Side-chain replacements in an antibody Fv designed against human NXNL2

The starting design is an antibody Fv modelled against human nucleoredoxin-like protein 2 (NXNL2). Every structure and binding effect described here is a computed prediction, not a measurement.

Target sequence: MVDILGERHLVTCKGATVEAEAALQNKVVALYFAAARCAPSRDFTPLLCDFYTALVAEARRPAPFEVVFVSADGSSQEMLDFMRELHGAWLALPFHDPYRHELRKRYNVTAIPKLVIVKQNGEVITNKGRKQIRERGLACFQDWVEAADIFQNFSV

Starting design: VH: QVQLVQSGAEVKKPGSSVKVSCKASGYDFSSYAIHWVRQAPGQGLEWMGEIIPLGGTADYNQRFKGRVTITADESTSTAYMELSSLRSEDTAVYYCARSSEEGDKAFDIWGQGTLVTVSS VL: DIVMTQTPLSLSVTPGQPASISCRSSQSLLYSDGETYLHWYLQKPGQSPQLLIYEVSNRFSGVPDRFSGSGSGTDFTLKISRVEAEDVGVYYCMQSTHWPGTFGQGTKLEIK

Predicted structure:
């Protein structure tokens, strides 16, 4: 994710800071636009958590997949509480980073929750990630990883 | 169930302002952008602007050159559109509409419309 | 602004017959994400517009399968395979690929 997040820092639900490039390189990245007080966000987040857990957190050979939460919450505390309550072990933009708003505009997010699947250069694979997970479950990841050309990177 | 209900018709004089309300119910108001679209008598549709309630600001069609102000009150689930310096050409039905979850920037729920008549 | 041109502007159809409405944009509506943000609305007499087709060819929930959309680039078509009395109204195409979003001038469909 050098092109859109490369020099930024991301946070875990426990408050640890990670460098975005190191955490996201050579992965399919899902940008997750959501908020704690949004009922549809609260309904979808557990499904995304199950999806992520099956692919990454509990897999013996983790899939090249990462989620970056882009919060629309009104306070840092609301954001952290939401992450602790319902989120998987993925990453987020820091609450104080105004880039949250710029990403929402860049990807033309007009309703939340929204799950936008992107390549390393920030190009959109699909902006229908929520729908695809609901309809196809884990099978949709094969299409995403193929579109991201990740296997070519592993072969070299 | 899911609906947008607008304020009633208004008659205004040239040079004055009008503020139309759009109250949302049956869904999480803050999660969806609200758009304003107008329709002059016997004419087509014209997009005026939008607001993304959570953390967003309003964005406007430049054709209105700062005459339109769009706001949202999350506590009452109500969006507002105010049009100033009214002219007779501003006589129209004004609609609010919600962004669709399924079709990006398509409008899946529309208010009933508010007729604003500008005459001297 | 992107100009959206609809043809015909008026259509008079015998019930049970097909209808076809064309929408042409002044620029390509293909966006950098590979999607095309071209939508169709129906405004029945005395009502607000209602969404029929989003993103060229996807029927909105509850829309009968006699409605279909097609096209790419600058040329798009809405088809009604068998027109019914309830289909009367004005049909609008709208693009939201480019800022600001713009509508076609409308096509009025009437029953003969």
């Amino acid at each position: 994710m050098v092109d859109i997040l490369g020099e930024r820092h991301l946070v875990t639900c426990k408050g640890a800071t990670v460098e975005a490039e190191a955490a996201l390189q050579n992965k399919v990245v899902a940008l997750y636009f959501a908020a704690a007080r949004c009922a549809p966000s609260r309904d979808f987040t557990p499904l995304l958590c199950d999806f992520y857990t099956a692919l990454v957190a509990e897999a013996r050979r983790p899939a090249p997949f990462e989620v970056v939460f882009v919060s629309a919450d009104g306070s840092s505390q609301e954001m952290l509480d939401f992450m602790r309550e319902l989120h998987g072990a993925w990453l987020a933009l820091p609450f104080h980073d105004p880039y949250r708003h710029e990403l929402r505009k860049r990807y033309n997010v007009t309703a939340i929750p929204k799950l936008v699947i992107v390549k390393q250069n920030g190009e959109v694979i699909t902006n229908k990630g929520r729908k695809q997970i609901r309809e196809r479950g884990l099978a949709c990841f094969q299409d995403w990883v193929e579109a991201a050309d990740i296997f070519q990177n592993f072969s070299v | 169930q899911v609906q947008l209900v607008q304020s009633g018709a208004e008659v205004k004089k040239p040079g004055s302002s009008v503020k139309v309300s759009c109250k949302a119910s049956g869904y999480d108001f803050s999660s969806y952008a609200i758009h304003w679209v107008r329709q002059a008598p016997g004419q087509g549709l014209e997009w005026m602007g939008e607001i993304i309630p959570l953390g967003g600001t309003a964005d406007y069609n430049q054709r209105f050159k700062g005459r339109v102000t769009i706001t949202a009150d999350e506590s009452t689930s109500t969006a507002y559109m105010e049009l100033s310096s009214l002219r007779s050409e501003d006589t129209a039905v004004y609609y609010c509409a919600r962004s669709s979850e399924e079709g990006d920037k398509a409008f899946d729920i529309w208010g009933q419309g508010t007729l604003v008549t500008v005459s001297s | 602004d992107i100009v959206m041109t609809q043809t015909p502007l008026s259509l008079s159809v015998t019930p049970g017959q097909p209808a076809s409405i064309s929408c042409r944009s002044s620029q390509s509506l293909l966006y950098s994400d590979g999607e095309t943000y071209l939508h169709w609305y129906l405004q029945k007499p005395g009502q607000s517009p209602q969404l029929l087709i989003y993103e060229v060819s996807n029927r909105f929930s509850g829309v009968p399968d006699r409605f279909s959309g097609s096209g790419s680039g600058t040329d798009f078509t809405l088809k009604i395979s068998r027109v019914e009395a309830e289909d009367v109204g004005v049909y609008y195409c709208m693009q939201s690929t480019h800022w600001p979003g713009t509508f076609g001038q409308g096509t009025k469909l009437e029953i003969k």

Numbering is sequential along each chain. Antibody residues are marked VH or VL, and unmarked residues belong to the target.

The design sits over a target loop, with VH Ser31 and VH Ala33 making backbone hydrogen bonds to Ile112 and Thr110. VH Ser99 also meets Thr110, while VH Ile52 and VH Leu54 rest against Arg104 and Ala72. Around this centre, salt bridges join VH Glu74 to Arg37, VH Glu101 to Arg130, VH Asp104 to Lys114 and VL Glu55 to Lys128. Each candidate is built from, and compared with, the best design so far.

1. VH Ser99→His, in CDR-H3, gives a large predicted loss. The serine lies against Thr110 and hydrogen-bonds to it, whereas the histidine candidate cannot be placed reliably on the target. A ring may be too bulky so close to the target loop. The starting design is kept.

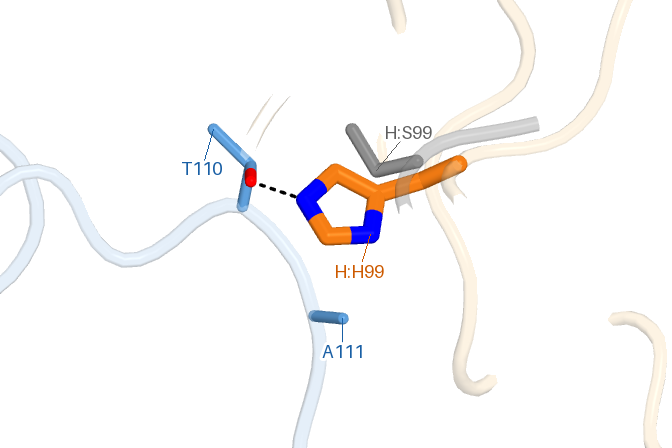
VH Ser99→His beside Thr110 and Ala111, with the old side chain gray, the new one orange and target residues blue. Here and below, any dashes link polar atoms that lie close in one sampled model; a bond that most other predictions lack is treated as absent in the text.

2. VH Ile52→Trp, in CDR-H2, leaves predicted binding about the same. Isoleucine touches Arg104, and the larger tryptophan also reaches Ala72, Val109, Thr110 and Ile112. However, VH Leu54 loses its contact with Ala72, and VL Glu55 its salt bridge to Lys128. These losses may offset the added packing, and isoleucine stays.

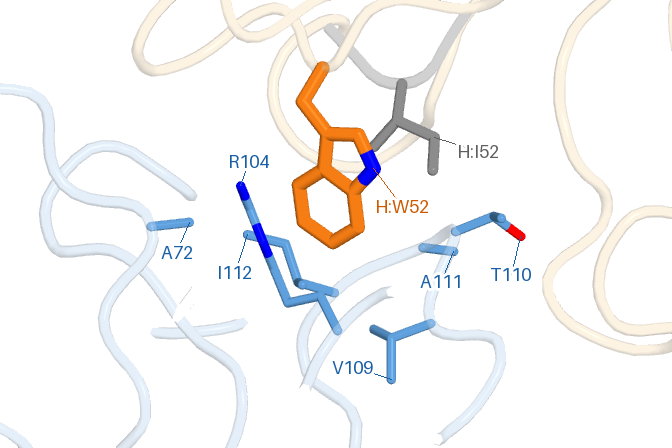
VH Ile52→Trp with Ala72, Arg104 and target residues Val109 to Ile112.

3. VH Ser99→Gln is predicted to weaken binding greatly. Glutamine could in principle hydrogen-bond to Thr110 as serine does, but no dependable model of the complex emerges. Polarity alone seems insufficient when the side chain is this long. The replacement is dropped.

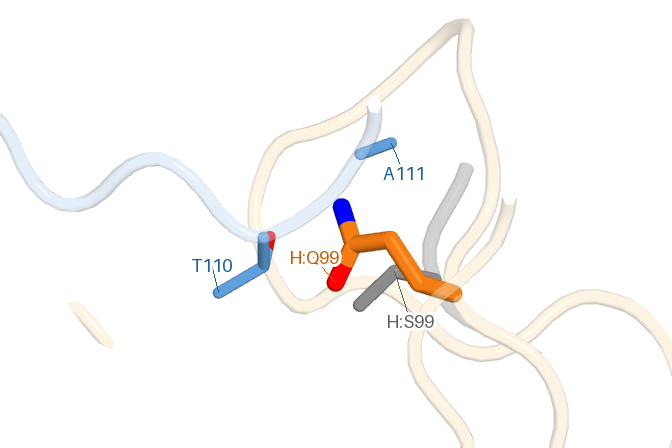
VH Ser99→Gln beside Thr110 and Ala111.

4. With VH Ser99→Asp, the candidate is predicted to bind more tightly. Aspartate keeps the hydrogen bond to Thr110, though not the serine's packing. Nearby, the backbones of VH Glu102 and VH Gly103 gain hydrogen bonds to Lys114 and Thr110, while the salt bridge from VH Asp104 to Lys114 is among the contacts lost. A short hydrogen-bond acceptor may help CDR-H3 settle against the target. This becomes the best design so far.

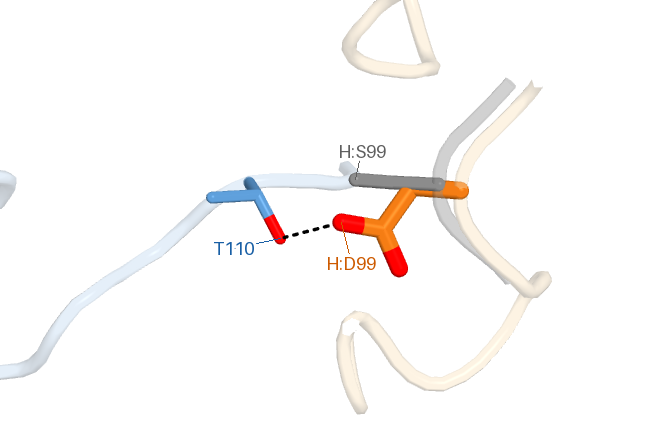
VH Ser99→Asp next to Thr110.

5. VL Asp33→Asn, in CDR-L1, brings a large predicted loss. Both side chains touch Val124, but asparagine lacks the hydrogen bond that aspartate makes to Asn127 in the best design so far. Their shapes are similar, so the negative charge probably matters on this basic surface. Several VH contacts also shift, so the loss cannot be assigned to one bond. Aspartate stays.

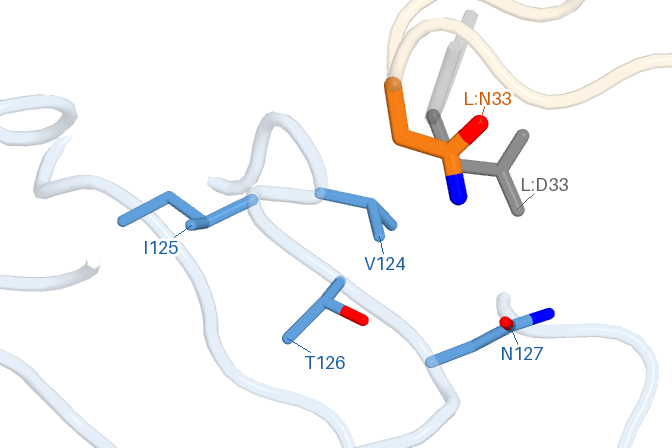
VL Asp33→Asn alongside target residues Val124 to Asn127.

6. VH Thr57→Gln, in CDR-H2, makes no clear difference to predicted binding. Threonine has no lasting contact with the target, while glutamine is long enough to rest against Lys105 on a target helix. Merely touching a flexible lysine seems to add little, and the replacement is not carried forward.

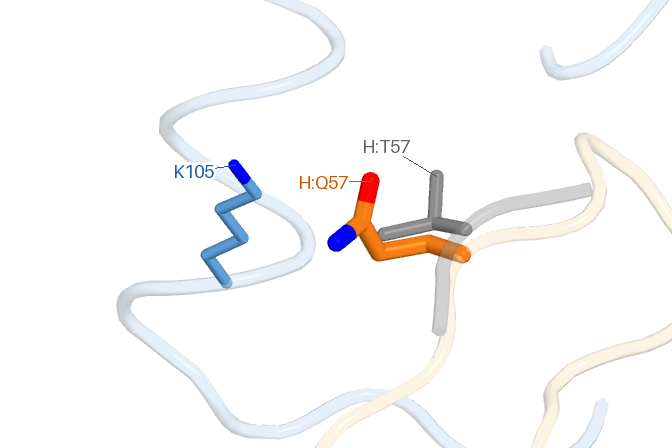
VH Thr57→Gln near Lys105.

7. VH Thr57→Glu yields a predicted gain. Where threonine makes no consistent contact, glutamate forms a salt bridge with Lys105, although VH Leu54 loses a contact with Ile112. Glutamate has about the reach of glutamine, which suggests that in this design its charge supplies the advantage. The best design so far now carries VH Glu57 and VH Asp99.

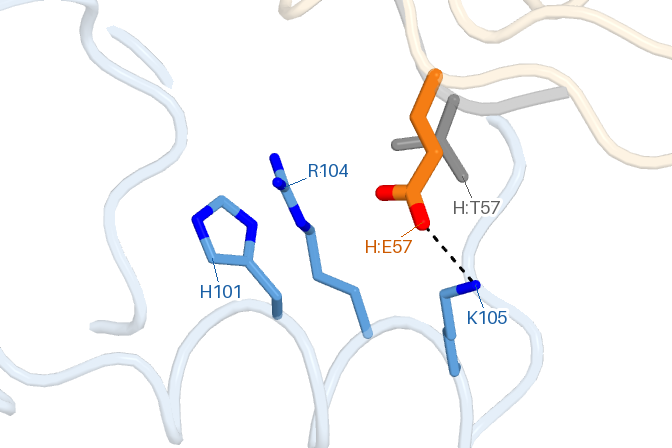
VH Thr57→Glu with His101, Arg104 and Lys105.

8. The candidate with VH Asp99→Glu is predicted to bind far more weakly. Aspartate hydrogen-bonds to Thr110, but with glutamate the antibody has no trustworthy placement. The charge is unchanged and the side chain is only one methylene longer. Together with histidine and glutamine, this points to a tight size limit, and aspartate is retained.

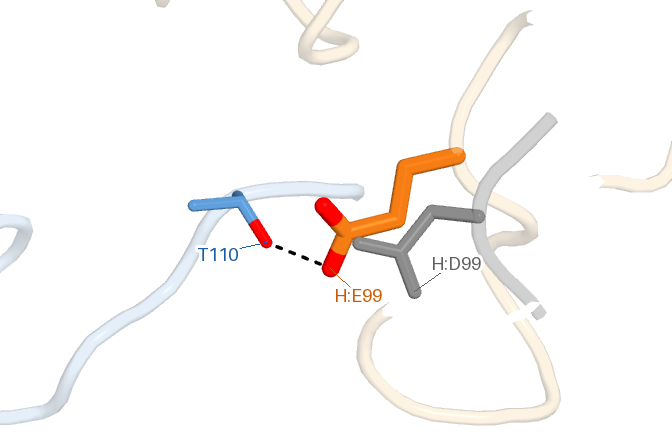
VH Asp99→Glu next to Thr110.

9. VH Leu54→Phe, in CDR-H2, is predicted to strengthen binding. Leucine lies against Ala35, Cys38 and Ala72. Phenylalanine keeps Ala72 and trades the other two for Arg104 and the stretch from Val109 to Ile112, while its backbone hydrogen-bonds to Arg37. VH Tyr32 also regains a contact with Ala111. The broad ring probably fills this largely nonpolar patch more fully, and it joins the best design so far.

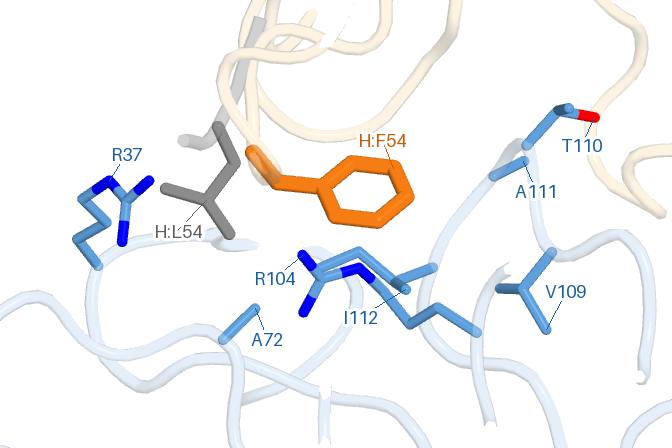
VH Leu54→Phe among Arg37, Ala72, Arg104 and target residues Val109 to Ile112.

10. VH Asp28→Phe in CDR-H1, VH Asp104→Tyr in CDR-H3 and VL Tyr54→Glu in the framework together produce a large predicted loss. At VH 28, packing moves from Cys38 and Pro40 to Arg37 and Cys38. VH 104 exchanges a salt bridge with Lys128 for packing and a hydrogen bond with Asn108. VL 54 loses its faint contact with Lys131 and finds no steady partner. Removing two aspartates from a basic surface may be costly, but no single replacement can be blamed. None is kept.

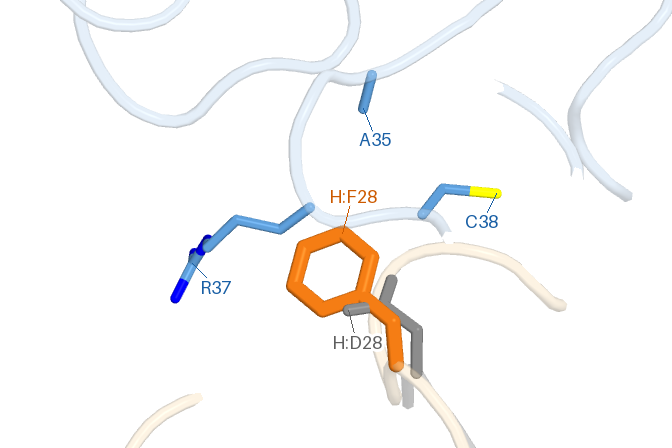
VH Asp28→Phe near Ala35, Arg37 and Cys38, with the old binder laid onto the new pose.

11. Predicted binding is essentially unchanged by VH Lys105→Trp, in CDR-H3. The lysine hydrogen-bonds to Asn108, whereas tryptophan only grazes Asn108 and Thr110. Contacts elsewhere are both gained and lost. The hydrogen bond appears dispensable and the ring finds little to cover, so lysine remains.

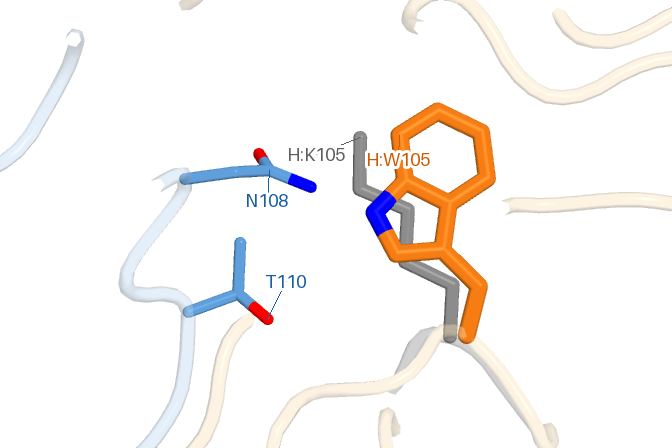
VH Lys105→Trp beside Asn108 and Thr110.

12. Combining VH Ser31→Met in CDR-H1 with VL Tyr54→Asp is predicted to weaken binding sharply. Methionine preserves the backbone bond to Ile112 and touches Ala35, Cys38 and Ile112 in place of Pro40. The new aspartate lacks even the tyrosine's slight contact with Lys131. Salt bridges from VH Glu74 to Arg37 and VH Glu102 to Arg130 disappear, though one forms from VH Asp104 to Lys114. As in candidate 10, VL Tyr54 gives way to an acid, but neither case isolates that change. Both replacements are dropped.

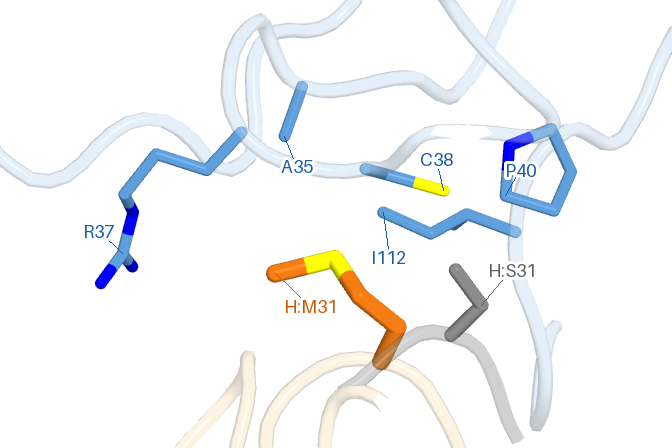
VH Ser31→Met with Ala35, Arg37, Cys38, Pro40 and Ile112.

13. VH Glu57→Gln gives neither a predicted gain nor a loss. In the best design so far, the glutamate pairs with Arg104 instead of Lys105; glutamine gives up that salt bridge and leans on Lys105. This tempers the lesson of candidate 7, since the value of the charge may depend on its surroundings, which now include VH Phe54. The contacts do not settle the question, and glutamate stays.

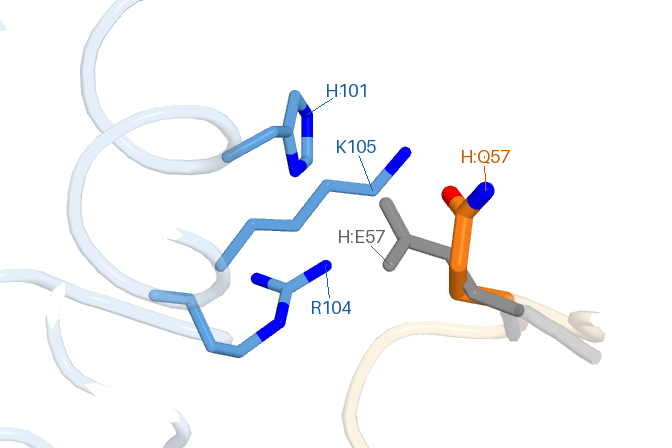
VH Glu57→Gln with His101, Arg104 and Lys105.

14. With VL Glu35→Trp, in CDR-L1, the candidate is predicted to bind more weakly. Glutamate only brushes Asn127 and Lys128, while tryptophan presses against Asn127. Meanwhile VH Phe54 shifts from Arg104 and Val109 toward Ala35, Arg37 and Cys38, and VH Ile52 loses Thr110. Either the added bulk or the missing charge near Lys128 could be responsible. The replacement is not kept.

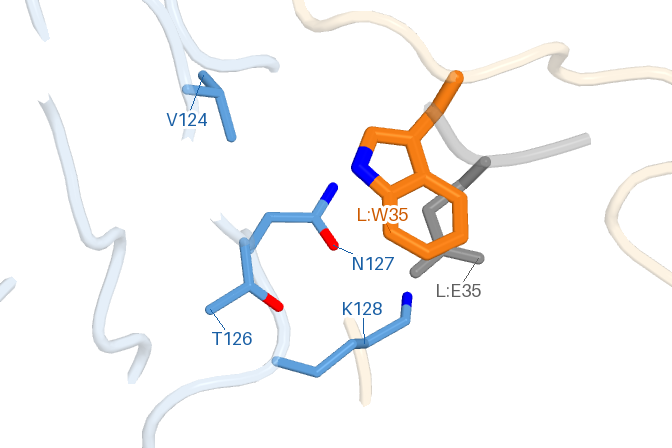
VL Glu35→Trp near Val124, Thr126, Asn127 and Lys128.

The best design overall is candidate 9, which carries VH Leu54→Phe, VH Thr57→Glu and VH Ser99→Asp. It is predicted to bind far more tightly than the starting design, and its interface is modelled with confidence.

Final design: VH: QVQLVQSGAEVKKPGSSVKVSCKASGYDFSSYAIHWVRQAPGQGLEWMGEIIPFGGEADYNQRFKGRVTITADESTSTAYMELSSLRSEDTAVYYCARDSEEGDKAFDIWGQGTLVTVSS VL: DIVMTQTPLSLSVTPGQPASISCRSSQSLLYSDGETYLHWYLQKPGQSPQLLIYEVSNRFSGVPDRFSGSGSGTDFTLKISRVEAEDVGVYYCMQSTHWPGTFGQGTKLEIK

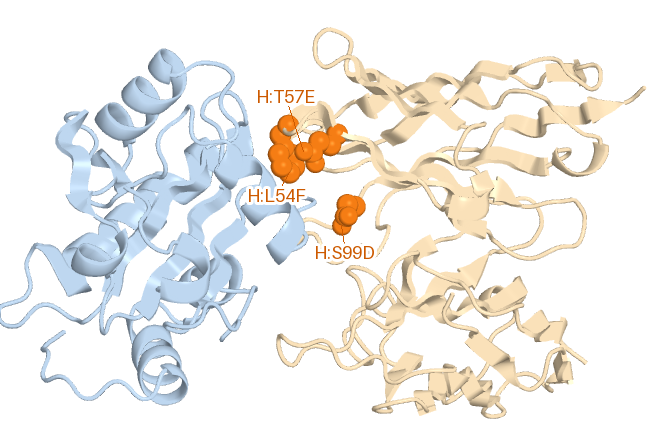
The whole final complex, with the target pale blue, the binder pale orange and the side chains that differ from the start as orange spheres.

Against NXNL2, the predictions favor a close fit to the loop from Val109 to Ile112, held by backbone hydrogen bonds from VH Ser31, VH Ala33 and VH Gly103. At VH 99 they favor a short polar side chain bonded to Thr110, with aspartate ahead of serine. At VH 54 they prefer phenylalanine to leucine for covering the loop and Ala72.

Around that centre, the favored design presents acids to the target's basic residues: VH Glu74 to Arg37, VH Glu101 and VH Glu102 to Arg130, and VH Asp104 and VL Glu55 to Lys128. Aspartate is strongly preferred to asparagine at VL 33, near Asn127. Glutamate suits VH 57, although glutamine does about as well in the final design.

The predictions argue against histidine, glutamine or glutamate at VH 99, tryptophan at VL 35, and both combinations that replace VL Tyr54. Tryptophan at VH 52 or VH 105 brings no predicted gain, so extra bulk appears useful only where the target has a patch that suits it.